Designing a minibinder against a DUF86 domain-containing protein

The target is a DUF86 domain-containing protein from Caldicellulosiruptor.

Target sequence: MVKKELVSEKIDRIWFSLNRLKRFQNINLEEFKKDQDVQDIVIYNLFLIIQNLIDIGNHIIADEGFETPGYYGEIPEILSKEKVVSENLASVFKKMISFRNIIVHEYSKVDLAKVYDILIYGIDDINKILDEIIKYAKL

Starting binder: MRRERSSIRRVLRMFFAWMDALEESGIGAPELFDEMSDAIERLLQGRPDIEAVEELLEEFRELIERRAQ

All structures and outcomes here are computed predictions, and none was measured in the lab.

Q: The starting binder is the first parent, the design to beat. What follows a swap of D to R at position 38, in its second helix?

A: The candidate ranks worse. D38 forms a salt bridge with target R13, whereas arginine brings like charges together there. A new hydrogen bond from binder S37 to that residue apparently cannot compensate.

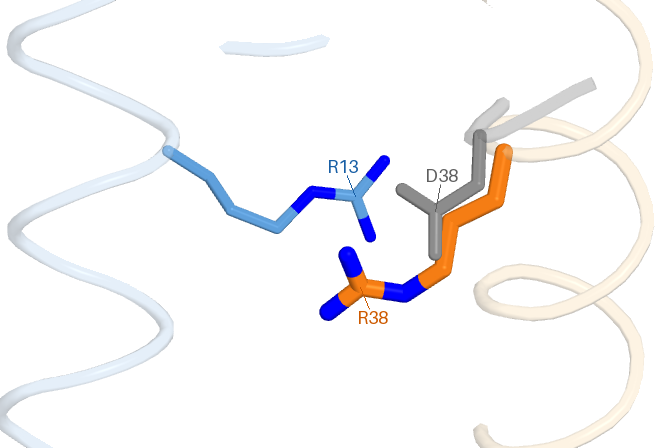
D to R at position 38 beside target R13, with the old side chain gray, the new one orange and target residues blue. These views use one predicted model apiece and draw its polar contacts as dashes; only those that persist from model to model count as bonds in the text.

Q: How does D to F at position 34, in the same helix, fare?

A: The modelled interface deteriorates. D34 sits near the target's acidic E9 and D55 but pairs with its K10. Phenylalanine touches target R13 and N52 and gives up that salt bridge, probably the greater loss. Binder F15 also leaves target Y44.

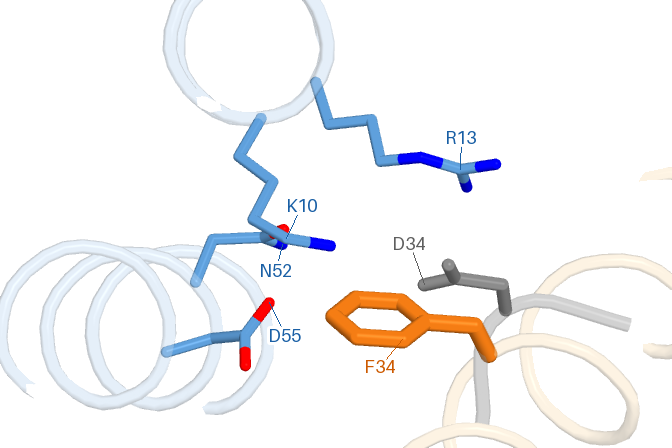
D to F at position 34, with target K10, R13, N52 and D55.

Q: What about L to G at position 44, also in the second helix?

A: The calculation strongly disfavors it and cannot place the binder reliably. L44 rests against target Y44. Glycine removes that hydrophobic contact and may also loosen the helix.

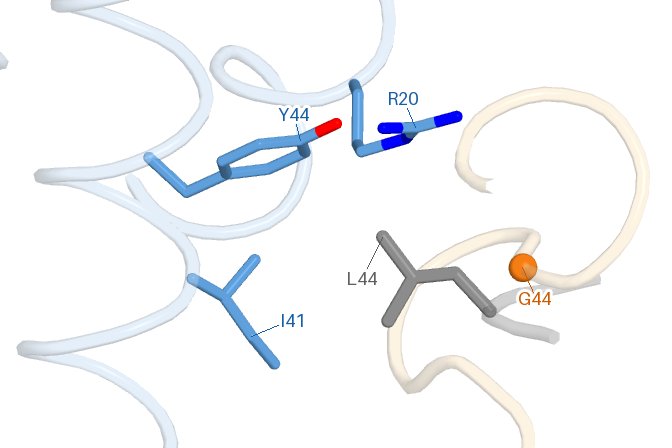
L to G at position 44, with target R20, I41 and Y44.

Q: What does E to W at position 23, in the first helix, do?

A: It ranks worse. E23 makes a salt bridge with target R100 and a hydrogen bond with target H105. Tryptophan keeps neither and meets target Y72 instead, suggesting that the polar partners matter more than added bulk.

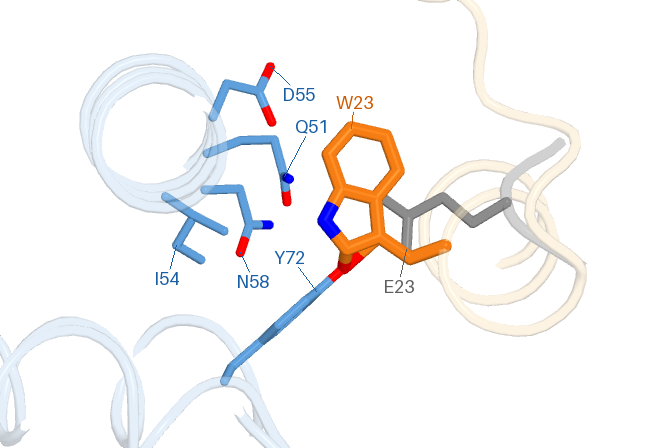
E to W at position 23, with the old binder overlaid on the new pose and target Q51, D55 and Y72 among the residues drawn.

Q: Suppose D to Q at position 20, in the first helix, accompanies D to K at position 34?

A: The pair is disfavored. Binder Q20 keeps the hydrogen bond to target H105 but loses contact with V104. Binder K34 gives up the bridge to target K10 and faces the positive target R13, which also loses its bridge to binder D38. Charge repulsion is plausible, but neither swap is tested alone.

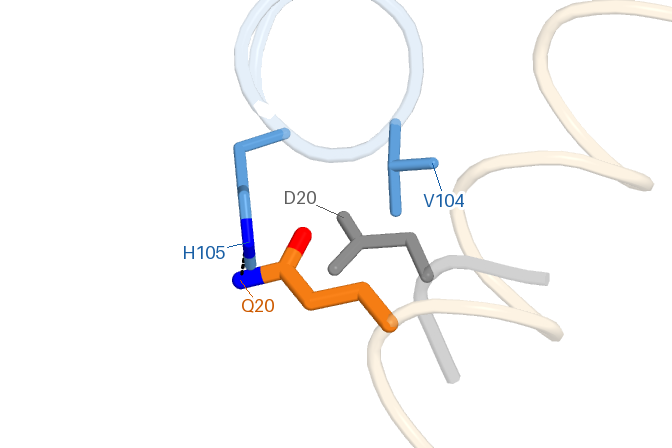
D to Q at position 20, with target V104 and H105.

Q: And D to N at position 34 by itself?

A: This too ranks worse. Asparagine has nearly the shape of aspartate but no charge, and it only grazes target K10. Every replacement tried here loses the salt bridge, which points to the value of the negative charge.

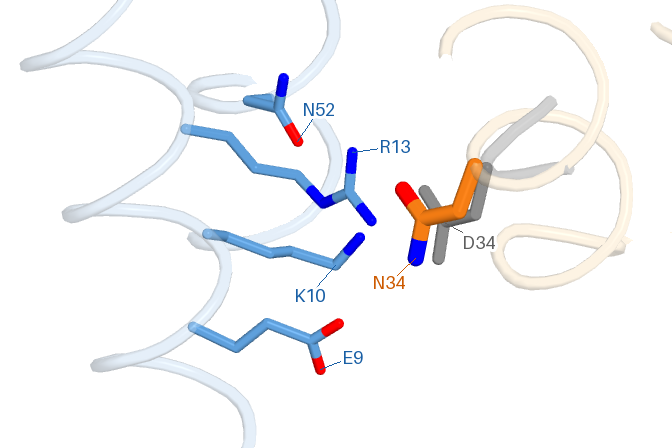
D to N at position 34, with target E9, K10, R13 and N52.

Q: How does the second helix take E to M at position 41?

A: The modelled interface deteriorates. Methionine leans on target Y44, but that seems a poor trade for the salt bridge between E41 and target R20. Binder D20 and F33 also lose contact with target V104 and L48, respectively.

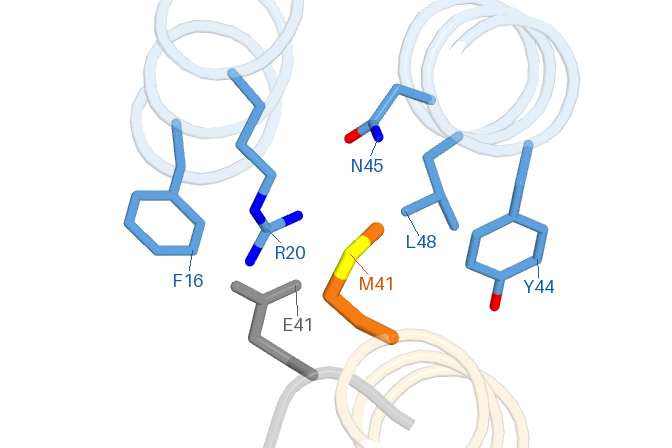
E to M at position 41, with target F16, R20, Y44, N45 and L48.

Q: What happens with S to R at position 37, in the second helix?

A: The modelled interface improves, and this candidate becomes the parent. Serine only skims target R13, Y44 and L48, while arginine's long side chain lies against L48. Binder R9 gains a hydrogen bond to target Q39. These gains may outweigh the like charge of target R13 nearby and the contacts shed by binder F15 and F33.

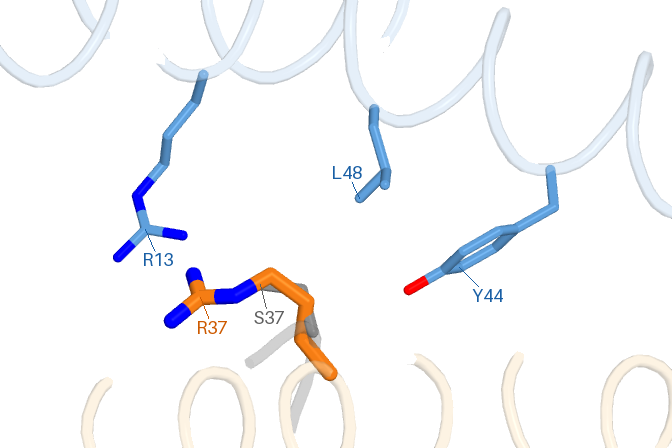
S to R at position 37, with target R13, Y44 and L48.

Q: With binder R37 in place, how does E to M at position 41 fare?

A: It ranks far worse. In this parent, E41 touches target F16 as well as pairing with target R20. Methionine keeps only the F16 contact, and new hydrogen bonds elsewhere do not rescue it. The lost salt bridge again looks responsible.

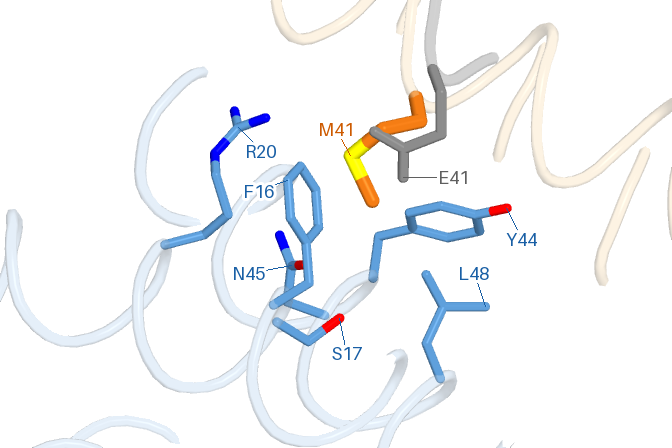
E to M at position 41, with target F16, R20 and Y44 among the residues drawn.

Q: What comes of R to L at position 9, in the first helix?

A: The candidate is strongly disfavored, with no dependable binding arrangement predicted. R9 lies along target Q36, hydrogen-bonds to Q39 and forms a salt bridge with D40. Leucine's nonpolar side chain can make neither bond, so it probably suits this patch poorly.

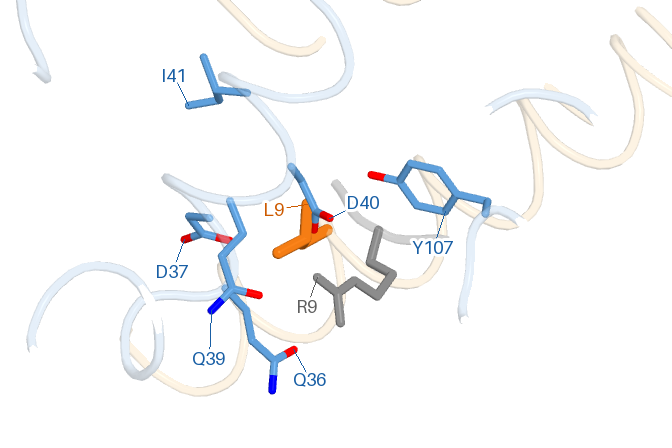
R to L at position 9, overlaid on the parent's pose, with target Q36, D37, Q39 and D40 among the residues drawn.

Q: What about F to V at position 15, further along that helix?

A: It ranks far worse, and the binder's placement becomes uncertain. Binder F15 meets the ring of target F47. Valine is likely too short to do so, and it is also a poorer helix former.

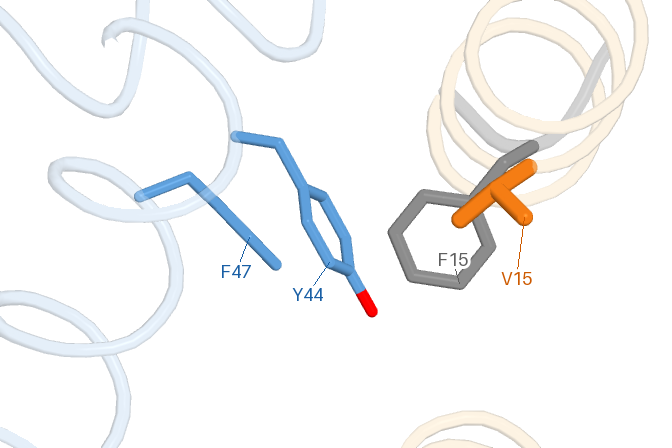
F to V at position 15, with target Y44 and F47.

Q: How do F to Y at position 16, in the first helix, and E to K at position 41 work together?

A: The modelled interface deteriorates sharply, leaving no trustworthy pose. Binder F16 nestles among target F47, I103, V104 and Y107, where an added hydroxyl might fit badly. Lysine would put a positive charge opposite target R20. Either swap could be responsible.

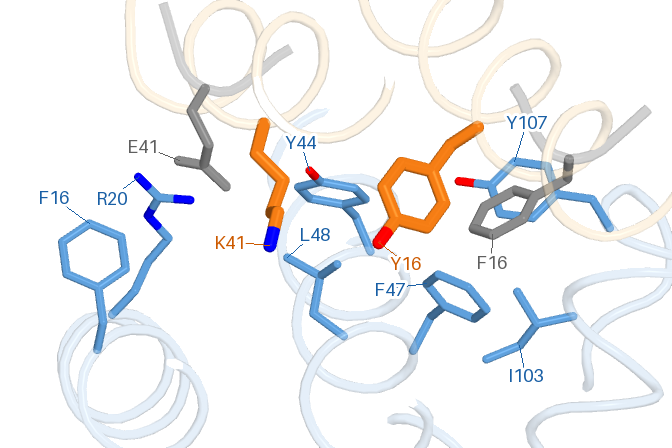
F to Y at position 16 and E to K at position 41, overlaid on the parent's pose, with target R20, F47, I103 and Y107 among the residues drawn.

Q: What does L to I at position 44 do?

A: The calculation favors it, making this the new parent. Isoleucine keeps leucine's contact with target Y44 and adds target I41. Its different branching seems to fit this hydrophobic surface more closely.

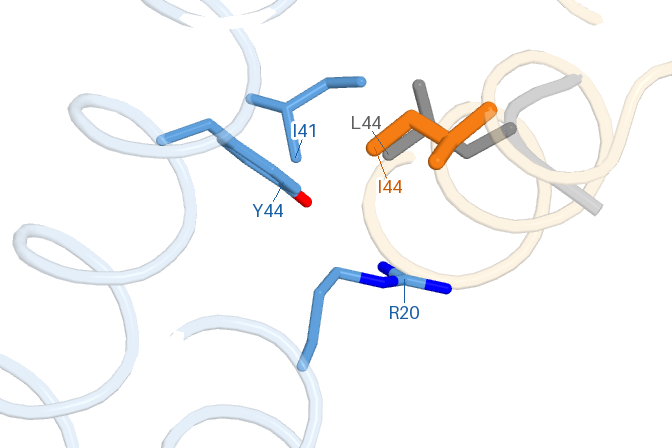
L to I at position 44, with target R20, I41 and Y44.

Q: And I to V at position 27, in a binder loop?

A: It ranks worse. Neither side chain touches the target consistently, and binder M19 even gains contact with target F47, so the contacts do not explain the result.

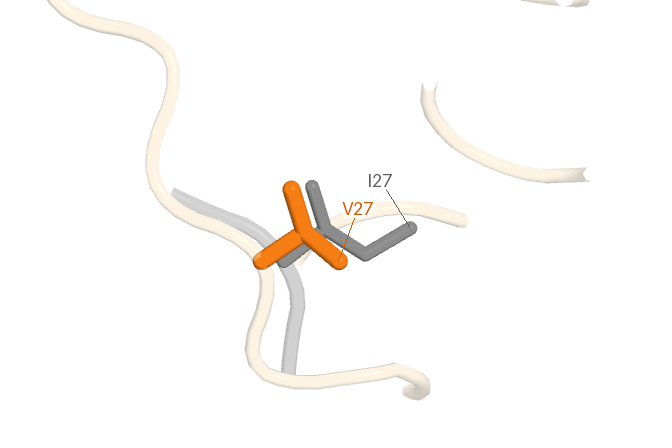
I to V at position 27, with no target residue near enough to draw.

Q: What follows R to K at position 5, in the opening loop, together with S to H at position 25, in the first helix?

A: The candidate ranks better and takes over as parent. Lysine drops arginine's contact with target D37, and position 25 has no lasting target contact before or after. Binder I8 now reaches target I41, which may help, but neither swap can be credited separately.

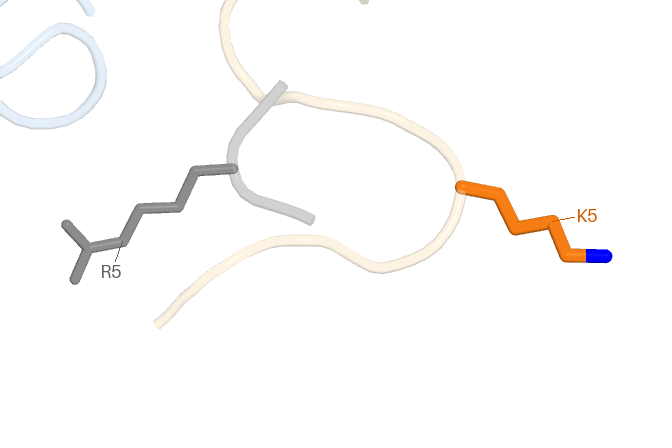
R to K at position 5, with the old binder overlaid on the new pose and no target residue near enough to draw.

Q: How does E to N at position 41 fare?

A: It is disfavored. The shorter, neutral asparagine hydrogen-bonds to target R20 but loses the salt bridge and the contact with target F16. A hydrogen bond alone appears to be an inadequate substitute.

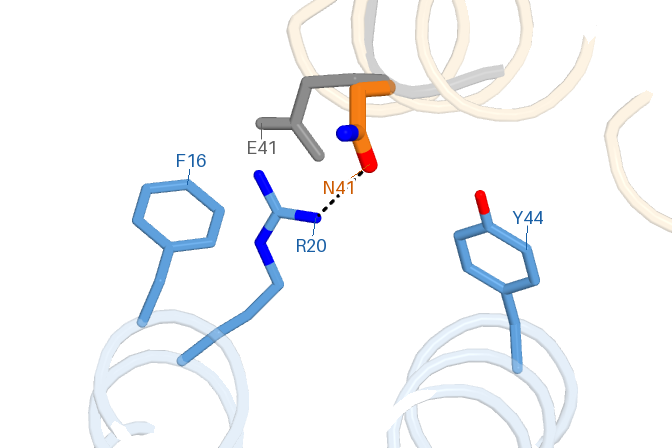
E to N at position 41, with target F16, R20 and Y44.

Q: What if E to N at position 41 comes with F to R at position 60, in the third helix?

A: The pair ranks far worse than the parent. Binder N41 now hydrogen-bonds to target Y44 instead of engaging R20, and binder D20 loses target V104. Position 60 has no stable target contact with either side chain. Since asparagine alone costs less, arginine seems to add to the damage, perhaps by disturbing the binder's own fold.

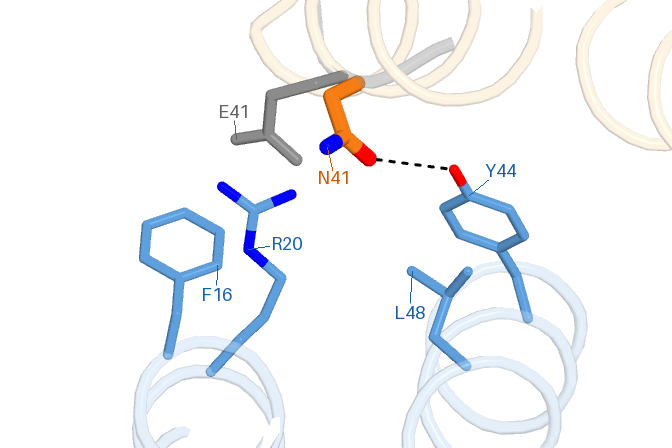
E to N at position 41, with target F16, R20, Y44 and L48.

The best design carries R to K at position 5, S to H at position 25, S to R at position 37 and L to I at position 44. It ranks far better than the start, and its interface is predicted with confidence.

Final binder: MRREKSSIRRVLRMFFAWMDALEEHGIGAPELFDEMRDAIERLIQGRPDIEAVEELLEEFRELIERRAQ

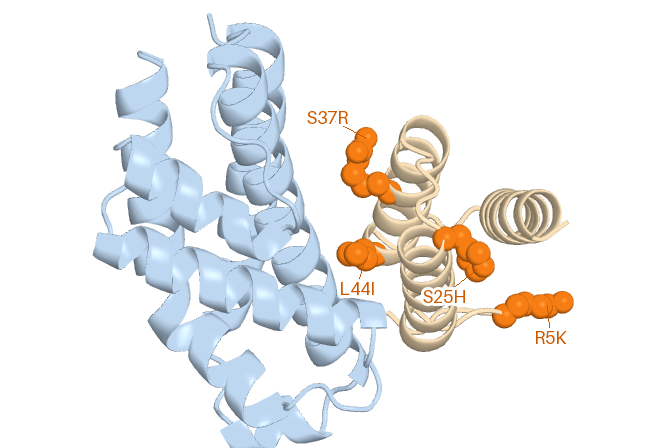
The final complex, with the target pale blue, the binder pale orange and the changed side chains as orange spheres.

The predictions favor a hydrophobic center ringed by matched charges. In the center, binder F15 and F16 cover target F47, with binder F16 also reaching target I103, V104 and Y107. Binder L12, I40 and I44 surround target Y44. Position 44 does best with isoleucine among the residues tried, and the long arginine at position 37 reaches target L48.

Around the edge, the calculation favors arginine at binder position 9 for target Q39 and D40, and glutamate at positions 23 and 41 for target R100 and R20, respectively. Binder D20 hydrogen-bonds to target H105. Aspartate is preferred at positions 34 and 38, although their starting salt bridges are not among the final design's contacts.

The predictions disfavor neutralizing or reversing these charges, especially at positions 9 and 41, and shrinking the hydrophobic side chains at positions 15 and 44. Hydrophobic residues away from the target, such as binder I27 and F60, also appear best left alone.